Scientist: One helical glutamate on our target, a globin domain-containing protein, meets all three CDR loops of the starting nanobody.

The target sequence is: MLSHDQEALIAATAPVVAEHLEAITRRFYPLMFERYPEVKVLFNEVHQQNGSQPRALAGAVLAYVQLRGNPARARAALDIVVSKHVSLNILPEHYPIVGECLMAAIGEVLGDALTPEIADAWGALYGELADLLIDLEDQRYREFECRPGGWRGARRFKIARTRQESAVIRSFVLEPDDGGPVAD

The nanobody starts as: QVQLQESGGGLVQAGGSLRLSCAASGRISSIFAVGWFRQAPGKEREFVATVSWVSKEAVYADFVKGRFTLSRDNAKNMVYLQMNSLKPEDTAVYYCGAKRGNLDTTDVEWYGYWGQGTQVTVSS

Here is the predicted structure of the unmutated complex.
């Protein structure tokens, strides 16, 4: 999929991208939210709980550089990412948005060091990863949809009960608006 | 990878119209922009019209000012260039290109994938 020249360019530039990973990540999110405000909800719904934070996509792309030579290991490593994306209802249409903004952020941080050839190589690498994730996520969506009480996409729920668990924690019990079953 | 195929070129009299088509196939999900460029004999390839695959914004070269219109059919992965009011100086080979990378869609050097080109000849 990537040419030999592109693989060589990725190998030569991966250390530079890794060195600037935090700067790239800090530029990526404001750029994406400014240009594509409709995706902001996907990250606002992933609140900080127990110290969790949104993962830097640039870091995932860098990890994939090491894993792409071993498909079984790559699939295993991506399994957790796929499960998280399915829980957030990540869709194929989100990947081009993320890819465009990621490449722009890399370009802003690296400046003249990012030649057109290097940019094309990283874009091709991102596209390979995106296609793999889209396929794996579609398989998970189909599997869940086919289970008793399963569904695909968003499903409406209502608050059936609330419960005060402590002075500062309240629980909400949800039930499907349509009254149907909920898969395990 | 990405494969591009142009069609729709031909011979037309000045003032006439042509519609060019570009079919994209392969790993289309990673394309960030598609555009039309042209090259006359002895000249360098120059920007004509581009569209971001993501934002759907179109940008046009000044010399095509209001004469050319770029459109896209997402279902068929097709990009079209409607060329009206053609002039002899529009005679060139027209290339469809696909881009990965930064947000500047007009720079020919940032296009990594190209079709074989289609000849447009405008007689006076």
């Amino acid at each position: 999929m990537l040419s030999h020249d592109q693989e060589a360019l990725i190998a030569a530039t991966a250390p530079v991208v890794a060195e600037h990973l935090e700067a790239i990540t800090r530029r990526f999110y404001p750029l994406m939210f400014e240009r594509y405000p409709e995706v902001k909800v996907l990250f606002n719904e992933v609140h900080q709980q127990n110290g969790s934070q949104p993962r830097a996509l640039a870091g995932a792309v860098l990890a994939y550089v090491q894993l792409r030579g071993n498909p079984a290991r790559a699939r295993a490593a991506l399994d957790i990412v796929v499960s998280k994306h399915v829980s957030l209802n990540i869709l194929p249409e989100h990947y081009p948005i993320v890819g465009e903004c990621l490449m722009a952020a890399i370009g802003e941080v690296l400046g003249d060091a990012l030649t057109p050839e290097i940019a094309d190589a990283w874009g091709a690498l991102y596209g390979e990863l995106a296609d793999l994730l889209i396929d794996l996520e579609d398989q998970r969506y189909r599997e869940f949809e086919c289970r008793p009480g399963g569904w695909r996409g968003a499903r409406r729920f209502k608050i059936a009960r609330t419960r005060q668990e402590s002075a500062v924690i309240r629980s909400f019990v949800l039930e499907p608006d349509d009254g149907g079953p909920v898969a395990d | 990878q990405v494969q591009l195929q142009e069609s729709g070129g031909g011979l037309v009299q000045a003032g006439g119209s042509l519609r060019l088509s570009c079919a994209a196939s392969g790993r289309i999900s990673s394309i960030f922009a598609v555009g039309w460029f042209r090259q006359a004999p002895g000249k360098e390839r120059e920007f004509v019209a581009t569209v971001s695959w993501v934002s759907k914004e179109a940008v046009y070269a000044d010399f095509v000012k209001g004469r050319f219109t770029l459109s896209r059919d997402n279902a068929k992965n097709m990009v079209y260039l409607q060329m009206n009011s053609l002039k002899p100086e529009d005679t060139a080979v027209y290339y469809c290109g696909a881009k990965r990378g930064n947000l500047d869609t007009t720079d020919v050097e940032w296009y990594g994938y190209w079709g074989q080109g289609t000849q447009v000849t405008v007689s006076s």

Numbering runs sequentially along each chain, without an antibody scheme. How do the two fit together?

Colleague: Every structure and binding effect here is computed, not measured in a laboratory. That glutamate is target E100, touched by binder F32 in CDR1, V54 in CDR2 and L103 in CDR3. Binder R27 and S29 engage target D131, while binder R100 lies against target D120, G123 and A124. Each mutant is compared with the reference, meaning the best design so far.

Scientist: What does V to F at position 54 do to binding?

Colleague: It is predicted to impair binding. Valine rests against target Y36, P96, I97 and E100, whereas the phenylalanine mutant has no reliable pose. The ring may be too large for that space.

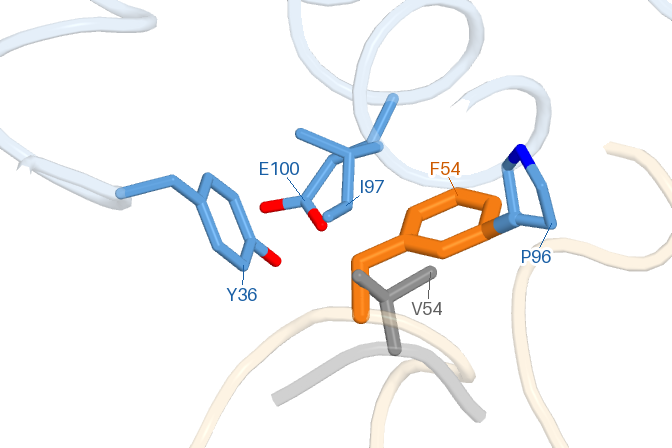
V to F at position 54, with the old side chain gray, the new one orange, and target Y36, P96, I97 and E100 blue. These views use one predicted model apiece and draw its polar contacts as dashes; the text goes by what most predictions agree on, which may be fewer bonds.

Scientist: Summarise the consequence of V to A at position 54 together with G to S at position 101.

Colleague: Reduced predicted binding. Alanine trims the valine facing target Y36 and P96, and serine adds a side chain where CDR3 grazes target M103 and A119. The mutant cannot be placed confidently, and this pair alone cannot tell us which mutation is responsible.

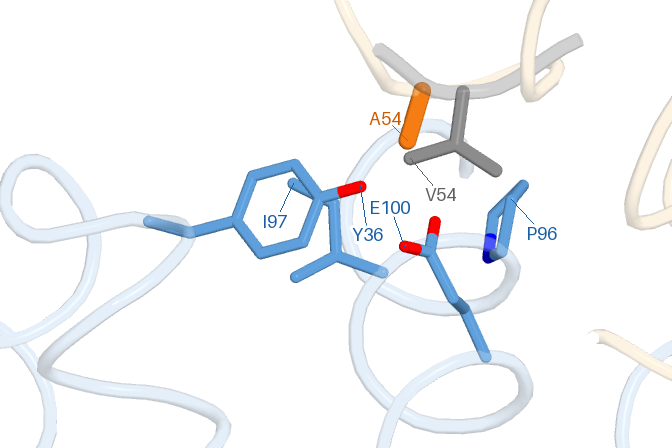
V to A at position 54, with target Y36, P96, I97 and E100.

Scientist: Does S to Y at position 55 give higher affinity than the reference?

Colleague: No, predicted affinity is diminished. This CDR2 serine only brushes target R35 and Y36. Tyrosine offers more surface, but its placement is uncertain, so contacts do not explain the loss.

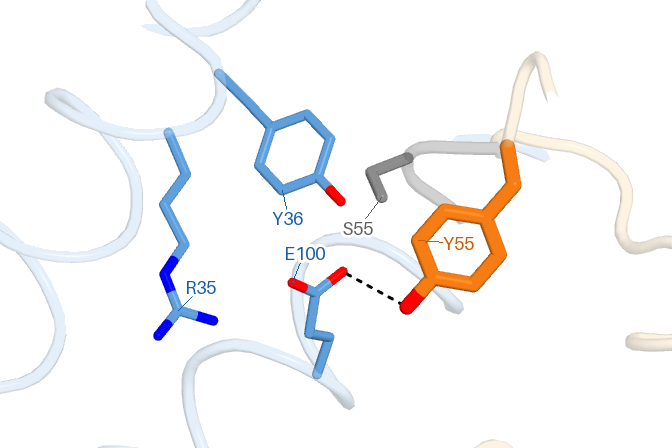
S to Y at position 55, with target R35, Y36 and E100.

Scientist: Does G to K at position 101 strengthen binding?

Colleague: No, modelled binding gets weaker. Glycine lies close to target M103 and A119, and no dependable pose emerges with lysine. The loop may need glycine's small size or backbone freedom. The starting design remains the reference.

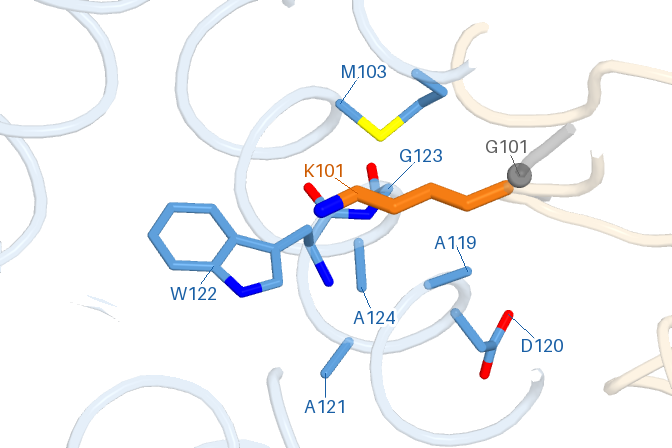
G to K at position 101, laid onto the earlier design's pose, with target M103, A119, D120 and G123.

Scientist: Explain what S to R at position 29 and L to P at position 103 do together.

Colleague: They enhance predicted binding, and both enter the reference. Position 29 trades a hydrogen bond to target D131 for a salt bridge and reaches target I134. Proline keeps leucine's contacts with target E100 and A104 but leaves target R35, which now pairs with binder D104. Binder R27 loses contact with target G127. The new salt bridges plausibly help, though neither mutation can take the credit alone.

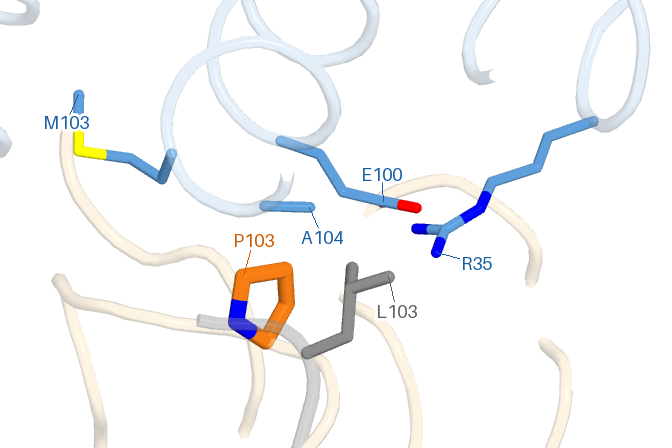
L to P at position 103, with target R35, E100, M103 and A104.

Scientist: What is the consequence of R to Y at position 100?

Colleague: Essentially unaltered binding in the prediction. Arginine lies against target D120 and A124, while tyrosine touches target G123 and makes a backbone hydrogen bond with D120. The exchange seems even, and arginine stays.

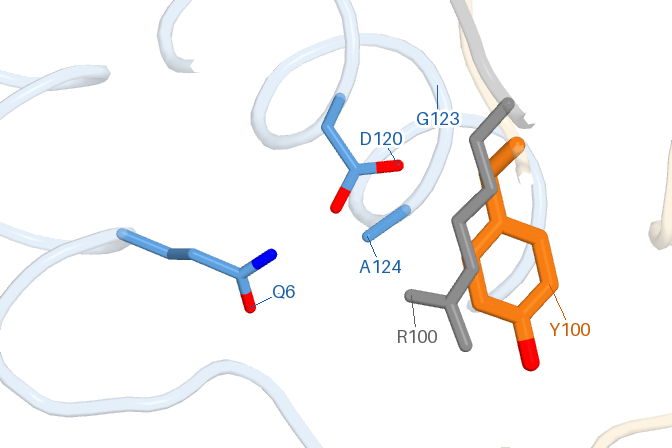
R to Y at position 100, with target Q6, D120, G123 and A124.

Scientist: Does the mutant with G to E at position 101 show enhanced affinity?

Colleague: No, computed affinity is greatly diminished. Glycine skims target M103, A119 and D120, and the mutant has no trustworthy pose. Repulsion from D120 could contribute, but lysine also fares poorly, suggesting a problem of space or loop shape.

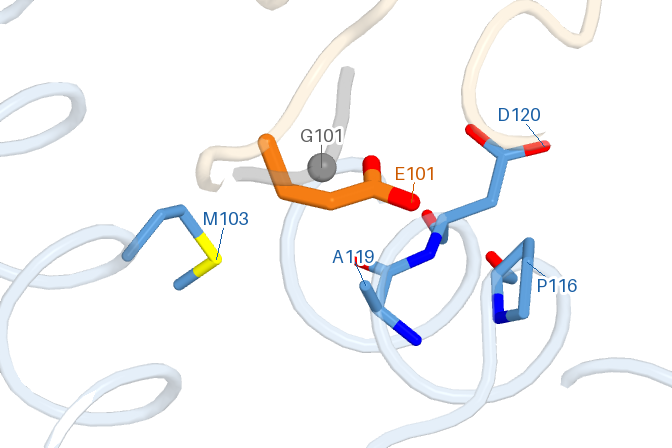
G to E at position 101, laid onto the earlier design's pose, with target M103, P116, A119 and D120.

Scientist: Does S to R at position 30 strengthen binding?

Colleague: No, it is expected to weaken it. This CDR1 serine grazes target G123 and G127. Arginine reaches toward target M1, A124, G127 and E128, but only lightly and without a salt bridge. It apparently adds bulk for little return.

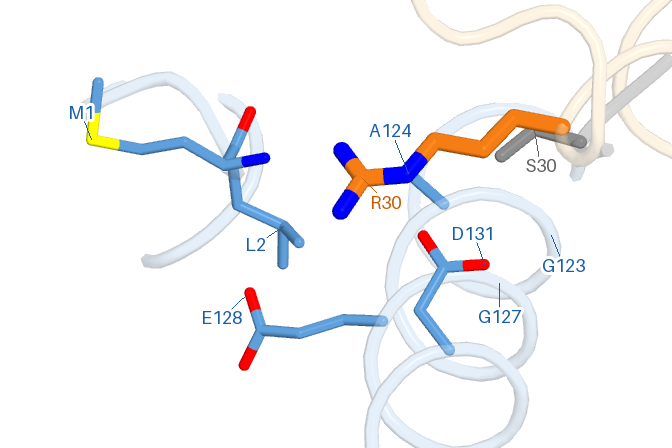
S to R at position 30, with target M1, A124, G127 and E128.

Scientist: What does D to W at position 104 do?

Colleague: It impairs modelled binding. The CDR3 aspartate forms a salt bridge with target R35, while tryptophan lies across target R35, E100 and A104. The wider contact seems not to repay the lost charge pair.

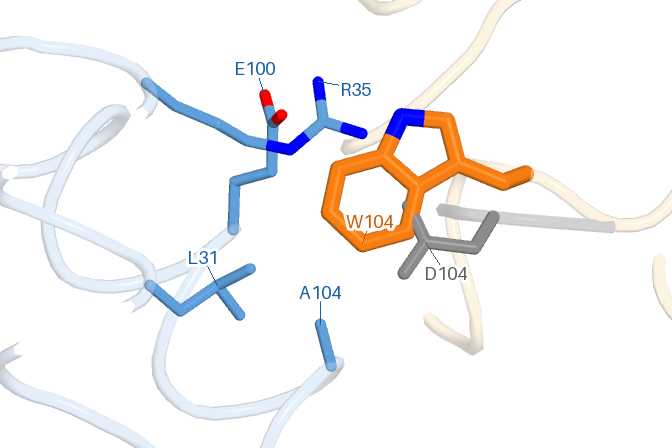
D to W at position 104, with target L31, R35, E100 and A104.

Scientist: Summarise the effect of Y to M at position 113.

Colleague: Predicted binding is about the same. This CDR3 tyrosine leans on target D120, and methionine finds no lasting contact. That packing appears to matter little in this reference, which keeps tyrosine.

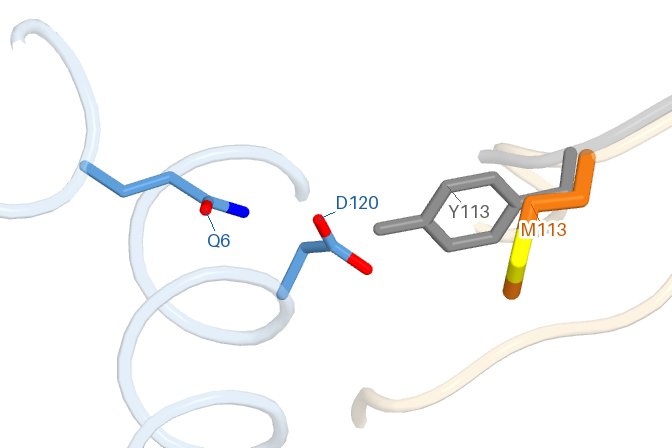
Y to M at position 113, with target Q6 and D120.

Scientist: Does P to H at position 103 raise affinity over the reference?

Colleague: No, predicted affinity falls sharply. Proline sits against target E100 and A104, while the histidine mutant cannot be positioned reliably. Leucine also fits here in the starting design, so histidine's shape or polarity may matter as well as the lost rigidity.

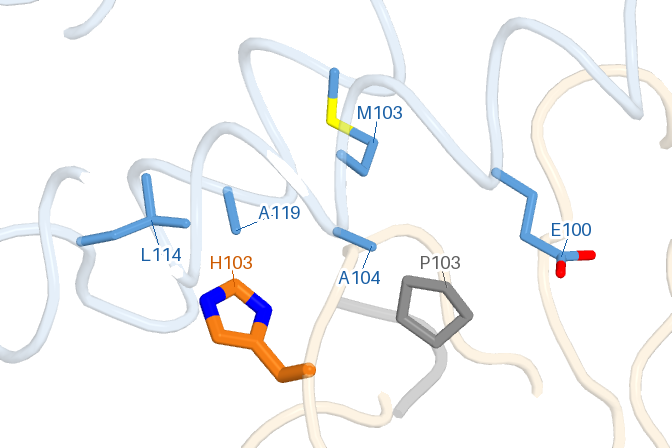
P to H at position 103, laid onto the earlier design's pose, with target E100, M103 and A104.

Scientist: Does S to H at position 55 strengthen binding?

Colleague: No, computed binding stays about the same. In this reference serine rests on target Y36, which histidine only brushes. The ring offers no evident advantage, so serine stays.

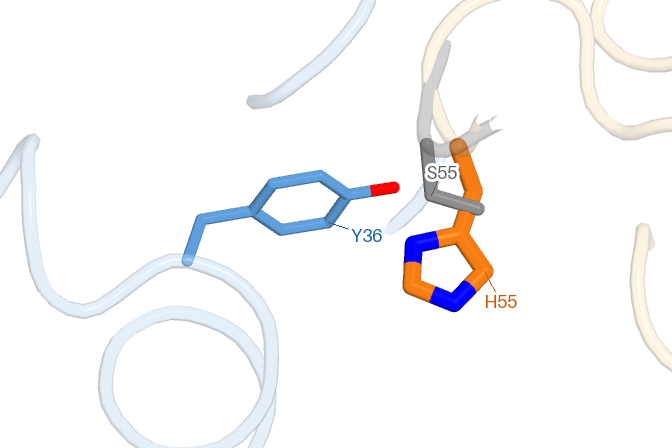
S to H at position 55, with target Y36.

Scientist: Explain what R to E at position 29 does.

Colleague: It impairs predicted binding. Arginine pairs with target D131 and touches target I134, while the glutamate mutant's pose is uncertain. Replacing a salt bridge with two neighbouring negative charges is a likely cause.

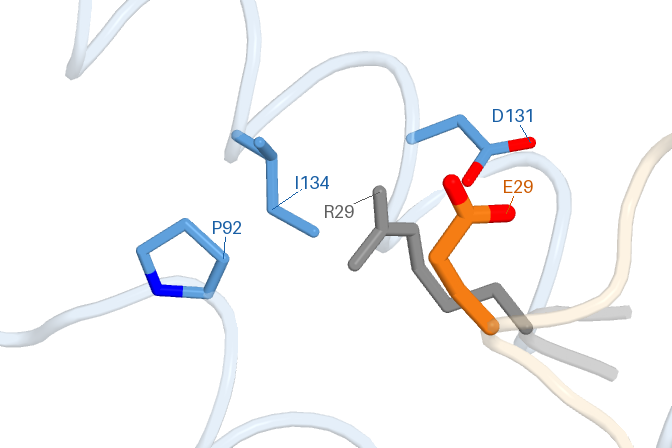
R to E at position 29, with target P92, D131 and I134.

Scientist: What follows from E to F at position 109?

Colleague: Greatly reduced binding in the model. This CDR3 glutamate hardly reaches target P116, and the mutant yields no convincing pose. So faint a contact does not explain so large a loss.

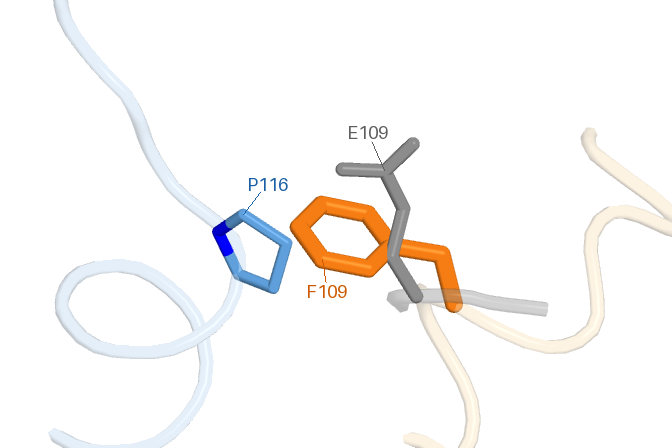
E to F at position 109, with target P116.

Scientist: Does V to A at position 54, by itself, enhance affinity?

Colleague: Yes, predicted affinity is enhanced, and alanine joins the reference. It keeps valine's contacts with target Y36, P96 and I97, while binder F32 gains target Y126. A smaller residue may let the nanobody settle better, consistent with phenylalanine's result. This casts suspicion on serine at position 101 in the earlier double mutant, although the background differs too.

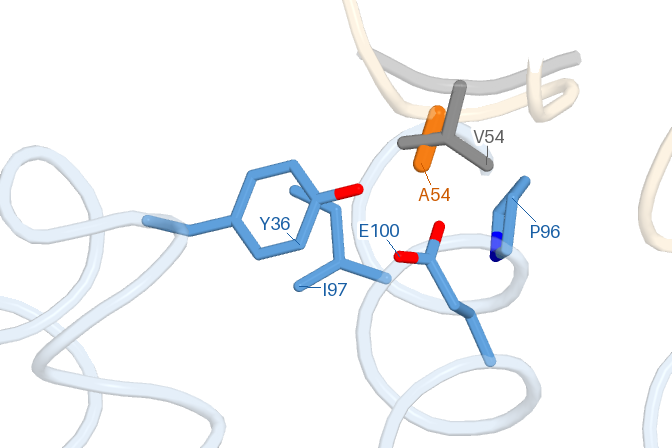
V to A at position 54, with target Y36, P96, I97 and E100.

Scientist: Does N to P at position 102 strengthen binding?

Colleague: Yes, it strengthens modelled binding and is carried forward. Asparagine only grazes target A104, whereas proline nestles against the hydrophobic target residues M103 and L114. Binder P103 renews its contact with target A104, and binder Y113 gains packing and a hydrogen bond with target D120. Proline may both supply nonpolar surface and steady CDR3.

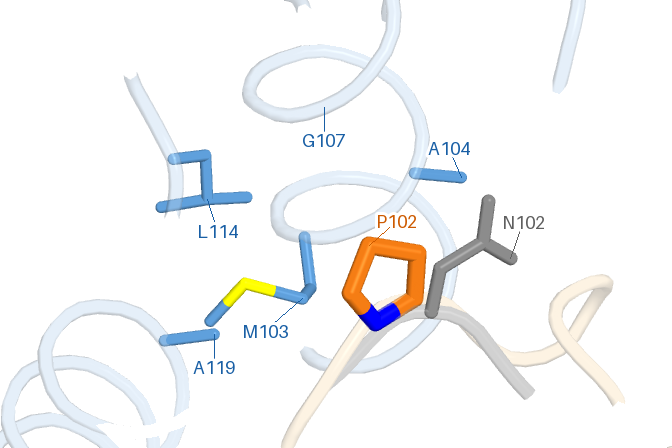
N to P at position 102, with target M103, A104 and L114.

Scientist: What does S to G at position 30 do?

Colleague: It enhances predicted binding, giving a new reference. Serine skims target G123, A124 and G127, and glycine skims just G123 and G127. Next door, however, binder R29 gains packing against target G127, A130 and D131. Removing the side chain may let CDR1 lie closer to the helix, which also fits the loss with arginine at position 30.

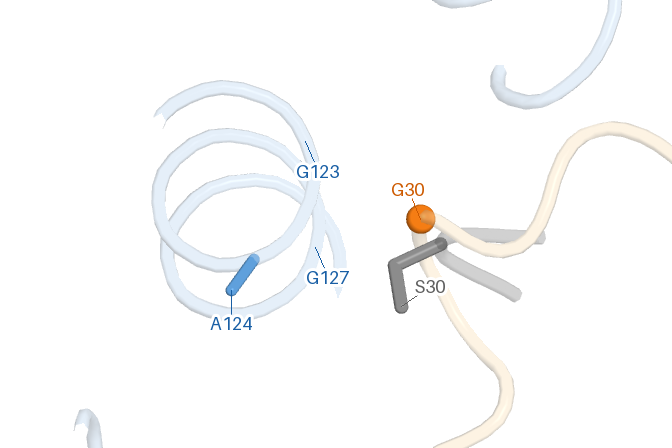
S to G at position 30, with target G123, A124 and G127.

Scientist: Summarise the consequence of P to M at position 102.

Colleague: Reduced computed binding, so proline stays. Methionine keeps the contact with target L114 but loses target M103, and binder E109 comes away from target P116. Hydrophobicity alone seems insufficient, and proline's compact ring or backbone constraint probably matters.

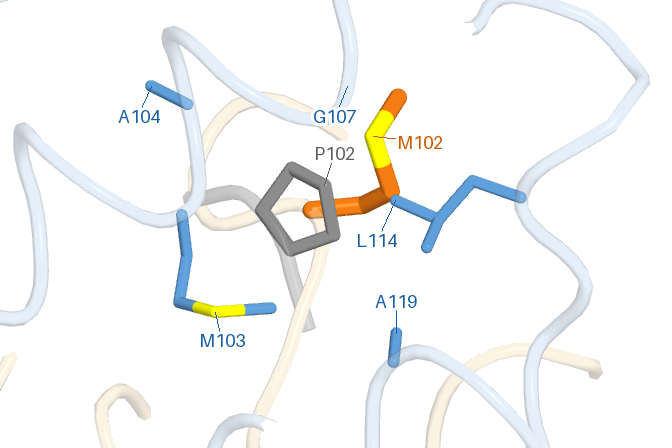
P to M at position 102, with target M103, A104 and L114.

Scientist: Which design is best overall?

Colleague: The one carrying S to R at position 29, S to G at position 30, V to A at position 54, N to P at position 102 and L to P at position 103. It is predicted to bind far better than the start, with a confidently modelled interface.

Its sequence is: QVQLQESGGGLVQAGGSLRLSCAASGRIRGIFAVGWFRQAPGKEREFVATVSWASKEAVYADFVKGRFTLSRDNAKNMVYLQMNSLKPEDTAVYYCGAKRGPPDTTDVEWYGYWGQGTQVTVSS

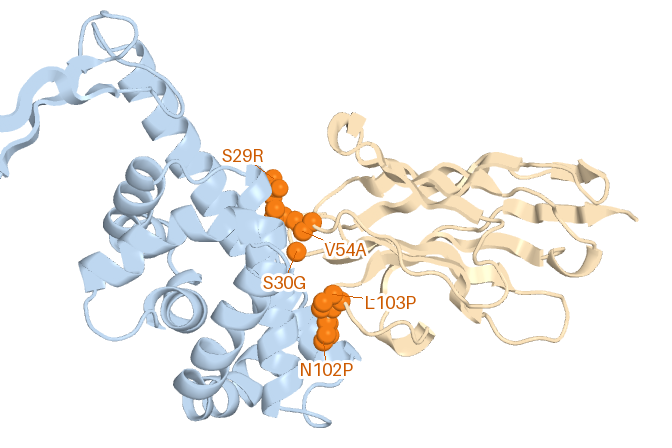
The whole final complex, with the target pale blue, the binder pale orange and side chains that differ from the start as orange spheres.

Scientist: So what does this target want from a binder?

Colleague: The predictions favor complementary charges around a closely fitted core. Binder R29 pairs with target D131, and binder D104 with target R35. Binder R100 and Y113 both engage target D120, though each tolerates a replacement in an earlier reference, and binder S52 hydrogen-bonds to target E100.

For packing, the aromatic binder F32 spans target G99, E100, M103, G123 and Y126, and binder W110 covers target T115, P116 and A119, although no mutant tests either. Around them, compact residues are favored: alanine at position 54 against target Y36, P96 and I97, prolines at 102 and 103 against target M103, L114, E100 and A104, and glycines at 30 and 101 where the loops pass the helices.

The predictions argue against bulk at binder positions 30, 54 and 101, an acid at 29, tyrosine at 55, methionine at 102, histidine at 103, and trading the acids at 104 or 109 for aromatic rings. They favor keeping the salt bridges and letting the loops lie close to the target.